# Side-chain changes in a minibinder against a MarR family regulator

The target is a MarR family transcriptional regulator from the Terrabacteria group: MLTVLPARTARDLAADSGLSAPDYEVLSTLSERDGRRRALKDLAAKMEWSRSRLSHHIDRMEVRDLVERHPDPSDARGCVIGLTDHGFEILEQAAPHHVRSVRRRLVDHLTSDELRVLERISSRIADLPDA

The starting design is a 94-residue minibinder: GAEKLRELAAEAFAKIDKAEAEGTEEAFNEALLAFLDFAKNLYEWLQALFAIEEEEEEELTEEQEAERRELMKLFREANNRMKRLERRQQRRQQ

Modelled complex:
Amino acid sequence: MLTVLPARTARDLAADSGLSAPDYEVLSTLSERDGRRRALKDLAAKMEWSRSRLSHHIDRMEVRDLVERHPDPSDARGCVIGLTDHGFEILEQAAPHHVRSVRRRLVDHLTSDELRVLERISSRIADLPDA
Amino acid sequence: GAEKLRELAAEAFAKIDKAEAEGTEEAFNEALLAFLDFAKNLYEWLQALFAIEEEEEEELTEEQEAERRELMKLFREANNRMKRLERRQQRRQQ
Repeated sequence: MLTVLPARTARDLAADSGLSAPDYEVLSTLSERDGRRRALKDLAAKMEWSRSRLSHHIDRMEVRDLVERHPDPSDARGCVIGLTDHGFEILEQAAPHHVRSVRRRLVDHLTSDELRVLERISSRIADLPDA
Repeated sequence: GAEKLRELAAEAFAKIDKAEAEGTEEAFNEALLAFLDFAKNLYEWLQALFAIEEEEEEELTEEQEAERRELMKLFREANNRMKRLERRQQRRQQ
């Protein structure tokens, strides 16, 4: 149940969101950090893209107000890419947040033993055919 | 093309200048509409430009990169000024 639901929900949300896979990866990567920011060079390295290719993609995202560029205080020639409020809202709509939120709430209320049991049950459910 | 985008940017900056000077809601709305027209056309131009790069797996020419940098610089300036104007408008309406 828990494992199967995230996979189906994620595909449905991605299909409905209007985000490309690269859009989603940029937004989700930025959301992993407290400041919602990451140096362009570090983001390119994580995505295994050249800095030029990523910079071009960021231009398109910037015009859609999904991200913004900031000066890099540690590198005058570099920039830092930040997530806008609008970019975060779009990411929330696209992300499989429904199932992740349910898992987080369950984890907060379960003991370690209960979590191990739940993981075992979820693995069995994920192996079942779709009904 | 790029020349149309330069014209749209000039129109947006003229209205942004006016909105900054006058501070009225009407001038802000005119600036916002011109800025959005520039942004929409820039996005379409970028899509066309990068479609060639992605399909051919080739880097843009130096001329194409220079045009891209120029137009994005104009966009960032306009966008920053529009965001400041928007914050100013919100404070007045409170």

The site centres on a helical stretch of the target bearing S52, S55, H56, D59, R60, E62, V63 and R64, followed by D65 in a loop and E68 and R69 in a strand. The binder meets it mainly with its second and third helices. All structures and effects on binding are computed from a model's assessment of the interface, not measured. Each variant is built on and compared with the reference, the best design up to that point.

## R68L

R68, on binder helix 3, rests against target H56 and forms a salt bridge with D59, although it lies near the target's similarly charged R69. Replacing it with leucine is predicted to be severely damaging. No reliable complex emerges, probably because leucine cannot pair with the D59 carboxylate.

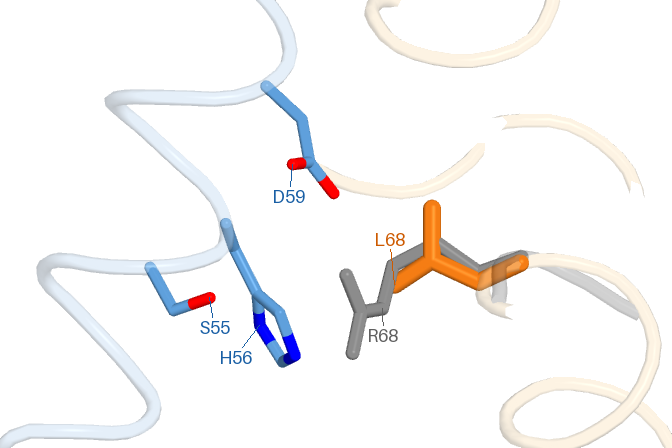
R68L near target S55, H56 and D59, overlaid on the reference pose, with the old side chain gray, the new one orange and target residues blue. Only one of the repeated predictions is pictured each time, with dashes for its possible hydrogen bonds; the description keeps to bonds found in a majority of the models.

## Y43R + E65Q

Y43, on binder helix 2, lies against target R60 and R64, while E65, on helix 3, hydrogen-bonds to target H56. With both changed, the modelled interaction gets weaker. The new arginine forms a salt bridge with target D16 but sits beside the positive R64, and Q65 finds no lasting partner. The binder moves, losing its Q47 hydrogen bond to target R60 and its L60 contact with H56. Either change could be responsible.

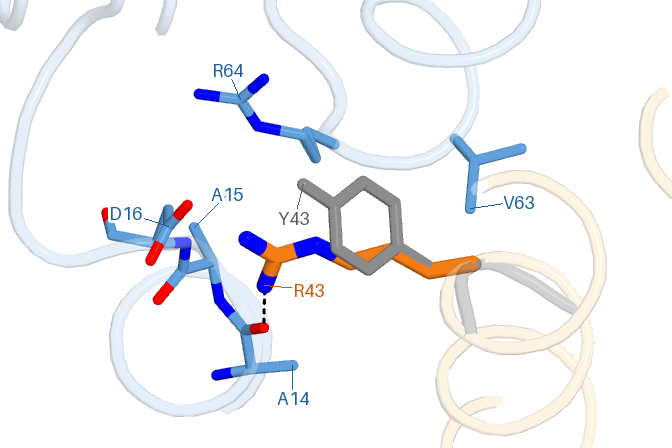
Y43R with target A14, A15, D16, V63 and R64.

## E65Q + R68H

Both original residues touch target H56, and binder R68 also pairs with D59. This variant ranks lower. H68 offers target D59 a hydrogen bond in place of the salt bridge, and Q65 disengages. As the binder resettles, its L60 leaves target H56 and its M72 leaves E62. Mostly neutral side chains seem to hold this patch less well.

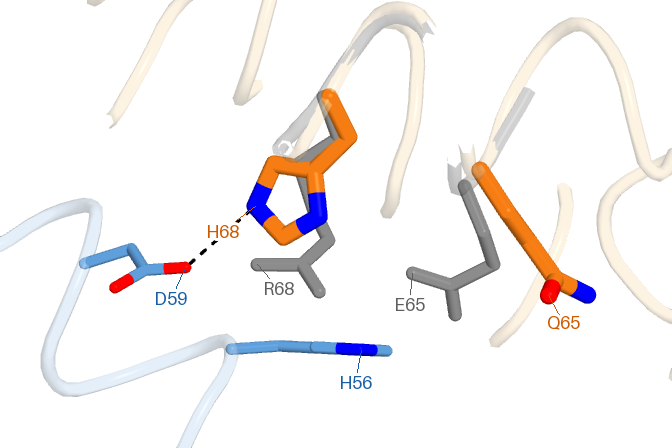
E65Q + R68H with target H56 and D59.

## Y43Q + M72Y

Binder Y43 covers target R60 and R64, and M72, on helix 3, nestles among target D59, E62 and V63. Predicted affinity decreases sharply, and the binder cannot be placed with confidence. A rigid ring may crowd the methionine's space, or glutamine may supply too little nonpolar surface.

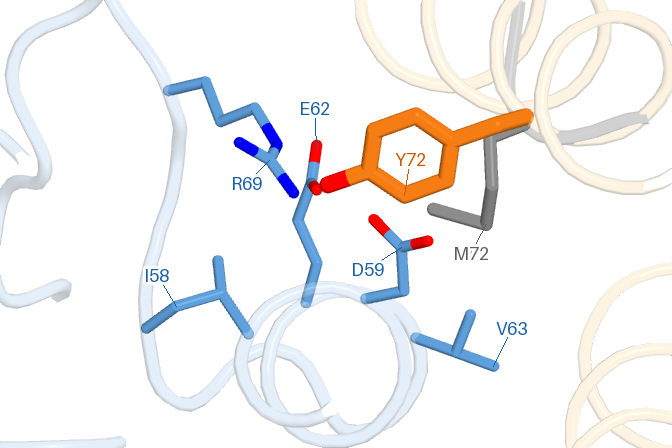
M72Y near target I58, D59, E62, V63 and R69, overlaid on the reference pose.

## F75H

F75, on binder helix 3, leans on target E62 and V63. Histidine is predicted to be tolerated, with no clear gain, so the starting design remains the reference. H75 retains only the V63 contact. Binder Q47 gains packing against target R60, while binder R76 loses its salt bridge to D59. A smaller, more polar ring apparently suffices here.

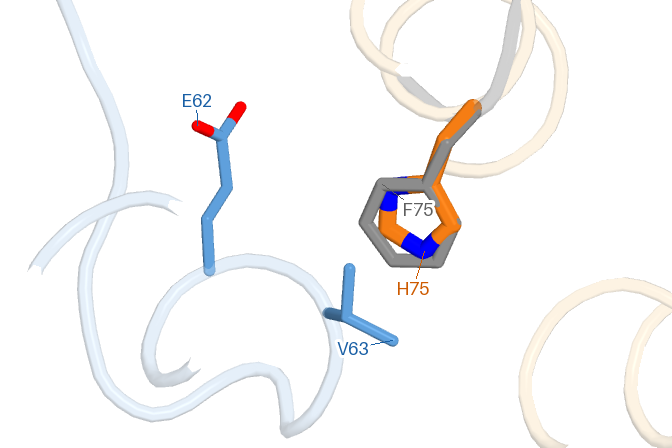
F75H with target E62 and V63.

## M72I

Here binder M72, which spans target D59, E62 and V63, changes alone. The variant ranks far lower and yields no dependable binding mode. Isoleucine is also hydrophobic, but it is shorter and branches at the β-carbon, so it may lack the necessary reach and flexibility.

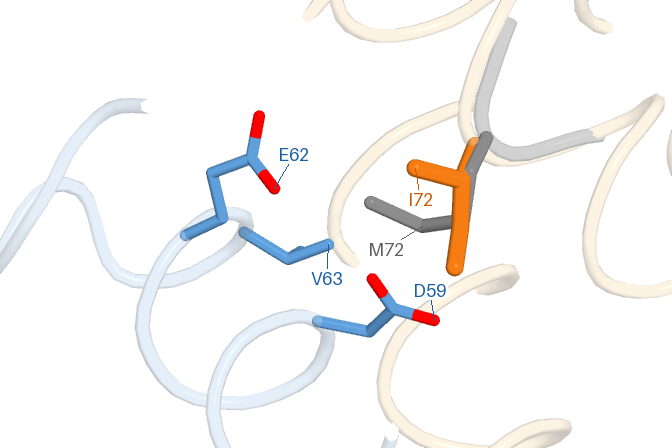
M72I near target D59, E62 and V63, overlaid on the reference pose.

## L46I

L46, on binder helix 2, fits against target D59 and R60. Its isomer is predicted to be highly damaging, leaving the binder's placement uncertain. Since volume is essentially unchanged, the likely cause is shape, or the lower helix propensity of a β-branched residue.

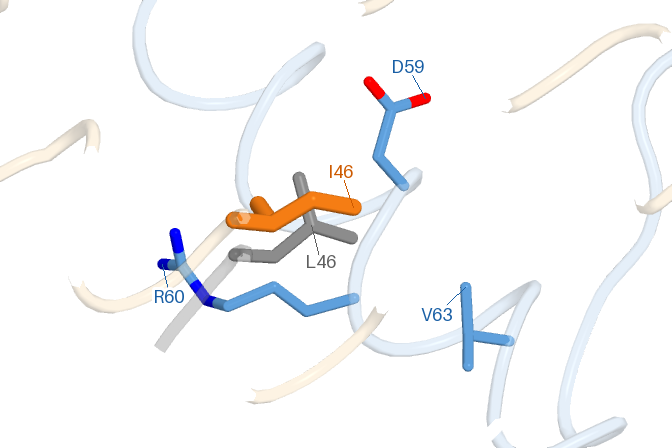
L46I with target D59, R60 and V63.

## E65Q

This variant isolates the change to binder E65, a hydrogen-bond partner of target H56. Predicted affinity decreases. Q65 merely grazes the histidine, suggesting that a charged carboxylate holds it better than an amide does. This may account for part of the decline in both earlier pairs containing E65Q.

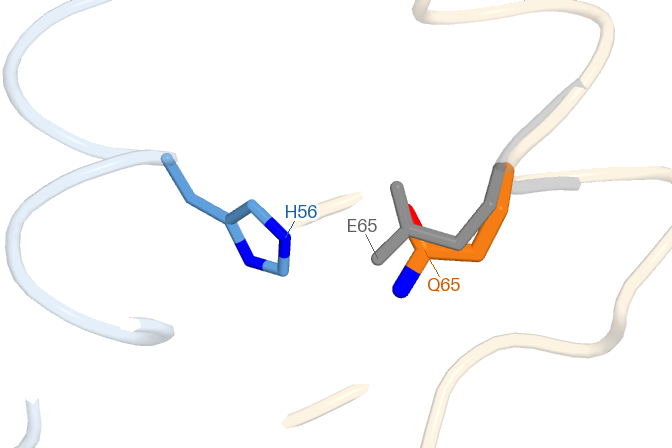
E65Q with target H56.

## L33D

L33, on binder helix 2, makes no persistent contact with the target. Aspartate is predicted to be advantageous, and the variant becomes the reference. D33 does not engage the target either, so the contacts leave the gain unexplained.

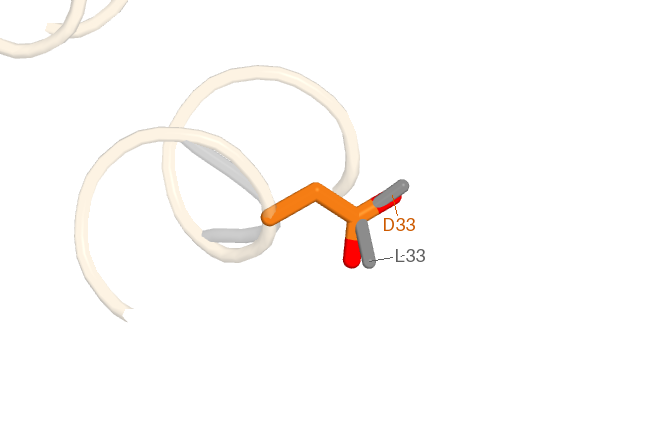
L33D, with no target residue close enough to be drawn.

## A39S + E86Q

A39, on binder helix 2, brushes target V63. In the current reference, E86 on helix 3 touches target V4 and hydrogen-bonds to the backbone of V4 and L5. The modelled interaction gets stronger, and both changes are carried forward. S39 remains marginal to V63, and Q86 releases the target's N-terminal segment. That contact appears dispensable, but neither the reason for the gain nor the change responsible is clear.

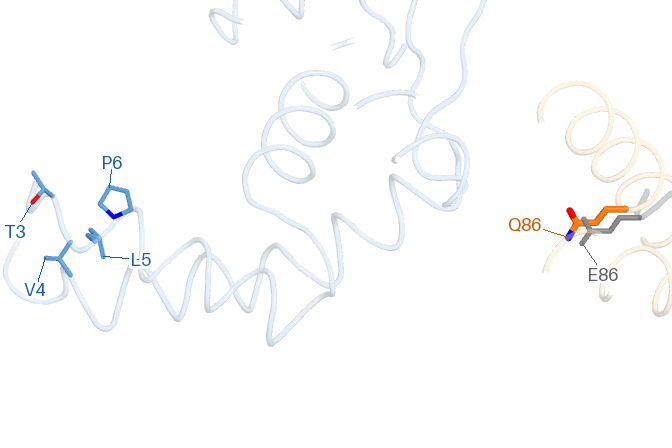
E86Q with target T3, V4, L5 and P6.

## L42F + E54D

On binder helix 2, L42 lies against target V63, while E54 now only skims target R53. The pair ranks much lower. F42 still meets V63, and D54 falls out of contact. Binder R76 gains packing with target E62, but binder L46 parts from D59 and binder E53 loses its hydrogen bond to H56. The larger ring may disturb the seating of the helix, although the aspartate could also contribute.

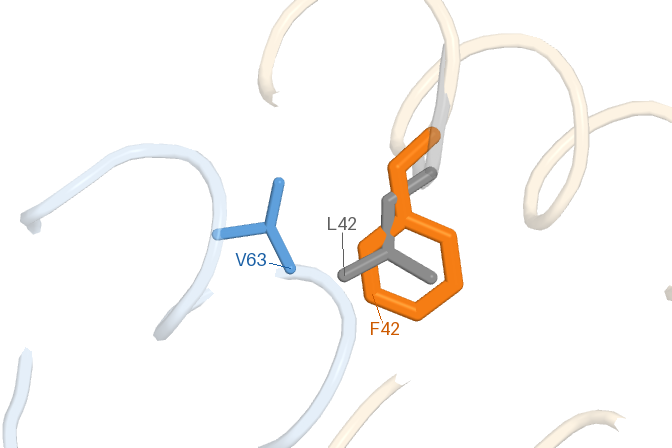
L42F with target V63.

## S39Y + R68S

Binder S39 sits at the fringe of target V63, whereas R68 packs and hydrogen-bonds with target H56 and bridges to D59. Predicted affinity decreases steeply, with no credible arrangement of the two chains. Losing the arginine is a plausible cause, given R68L, though the added tyrosine may also obstruct the approach.

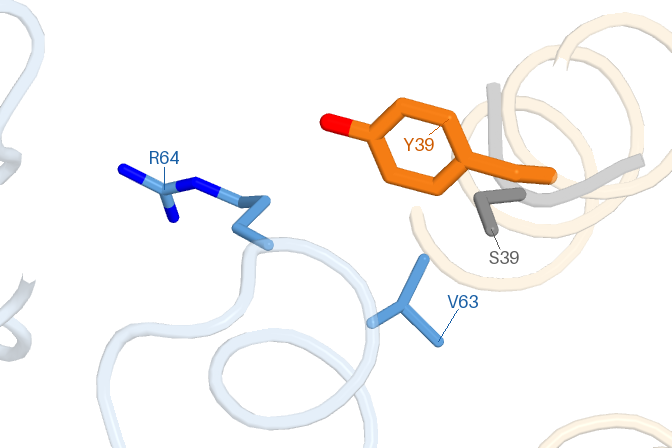
S39Y with target V63 and R64.

## Y43E + R76M

Binder Y43 adjoins target R60 and R64. R76, on helix 3, forms salt bridges with target D59 and E62, despite the nearby R69. Together the changes are predicted to be very damaging, and no well-defined complex results. Methionine cannot balance the acidic patch, and any attraction between glutamate and the target's arginines seemingly fails to compensate. The individual effects are unresolved.

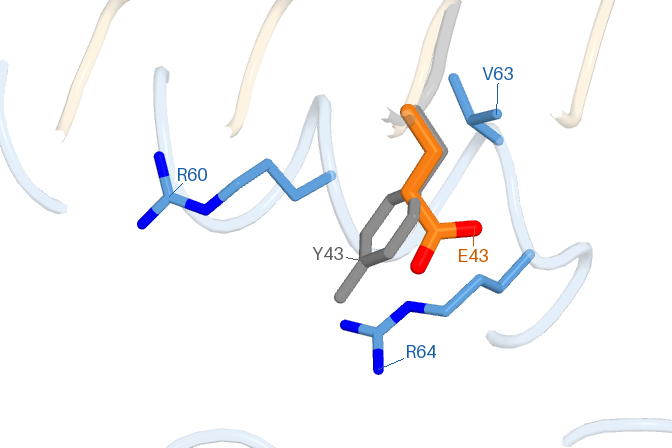
Y43E near target R60, V63 and R64, overlaid on the reference pose.

## Y43L + F50Q

Both aromatic residues on binder helix 2 touch target R60, and Y43 also reaches R64. Predicted affinity increases, making this variant the reference. L43 preserves both of the tyrosine's contacts, while Q50 stays against R60 and adds a hydrogen bond to it. The pair plausibly suits arginine's dual character, with leucine against its aliphatic stem and an amide available to its polar groups, but neither change can be credited alone.

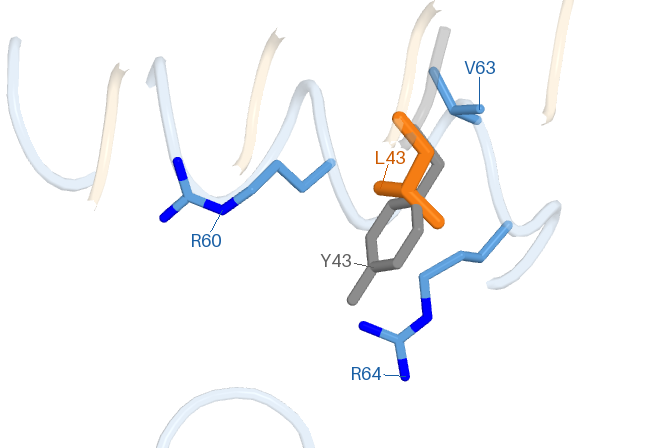
Y43L with target R60, V63 and R64.

## L43I

Binder L43 now lies across target R60 and R64. With isoleucine, the modelled interaction gets much weaker. I43 keeps R64 but exchanges R60 for V63. Tyrosine and leucine both branch farther from the backbone, which may be what lets them reach R60.

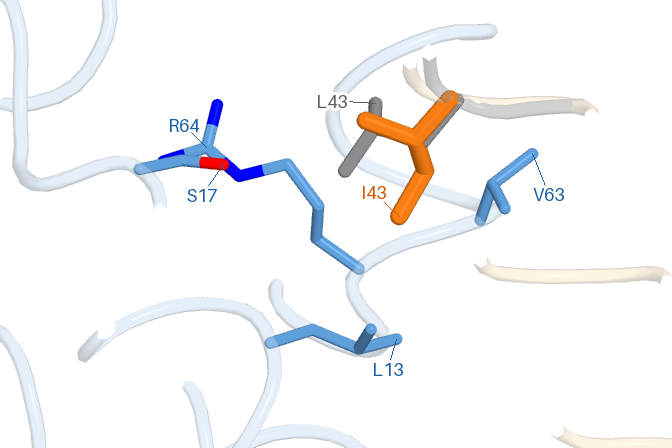
L43I with target L13, S17, V63 and R64.

## M72V

Binder M72 still contacts target D59, E62 and V63. The valine variant ranks far below the reference. V72 touches only D59, which, together with M72I, suggests that a short, branched side chain cannot span this surface.

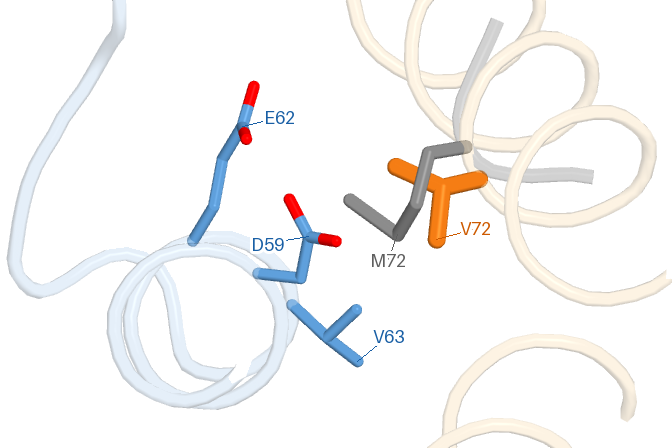
M72V with target D59, E62 and V63.

## The resulting design

The best design carries L33D + A39S + Y43L + F50Q + E86Q. It ranks far above the starting design, and its interface is predicted with confidence.

Its sequence is: GAEKLRELAAEAFAKIDKAEAEGTEEAFNEALDAFLDFSKNLLEWLQALQAIEEEEEEELTEEQEAERRELMKLFREANNRMKRLQRRQQRRQQ

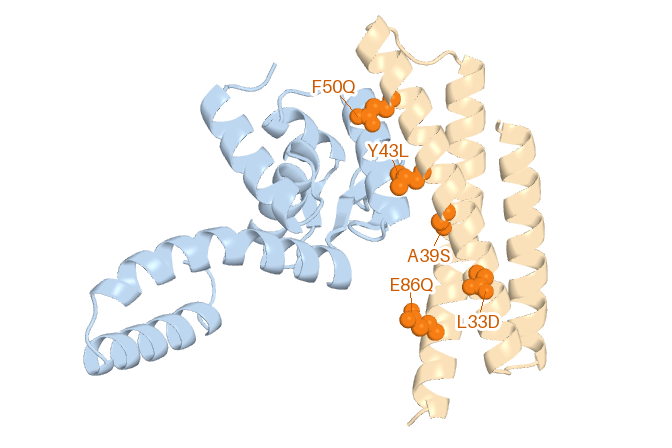
The final complex, with the target pale blue, the binder pale orange and side chains that differ from the start shown as orange spheres.

## What the target wants from a binder

The predictions favor a closely fitted nonpolar centre: binder L43 against target R60 and R64, L46 against D59 and R60, and a long, flexible M72 across D59, E62 and V63. Shape matters, since every β-branched replacement at these positions is predicted to be strongly damaging. Binder L42 and F75 cover target V63, with histidine tolerated at 75.

Around this centre, the predictions favor complementary polar groups. Binder R68 pairs with target D59 and engages H56, and a carboxylate at binder position 65 serves H56 better than an amide. Binder E53 and L60 also hold H56, R76 bridges to target D59 and E62, K83 pairs with target D65, and Q50 hydrogen-bonds to target R60, although none of these is tested alone. D33, S39 and Q86 are retained in the binder without an explanation from the contacts.

The changes to avoid are β-branching at binder positions 43, 46 and 72, and loss of charge at 65 or 68. Removing R76, or adding aromatic bulk at 39, 42 or 72, also appears unfavorable, though that evidence comes only from paired changes.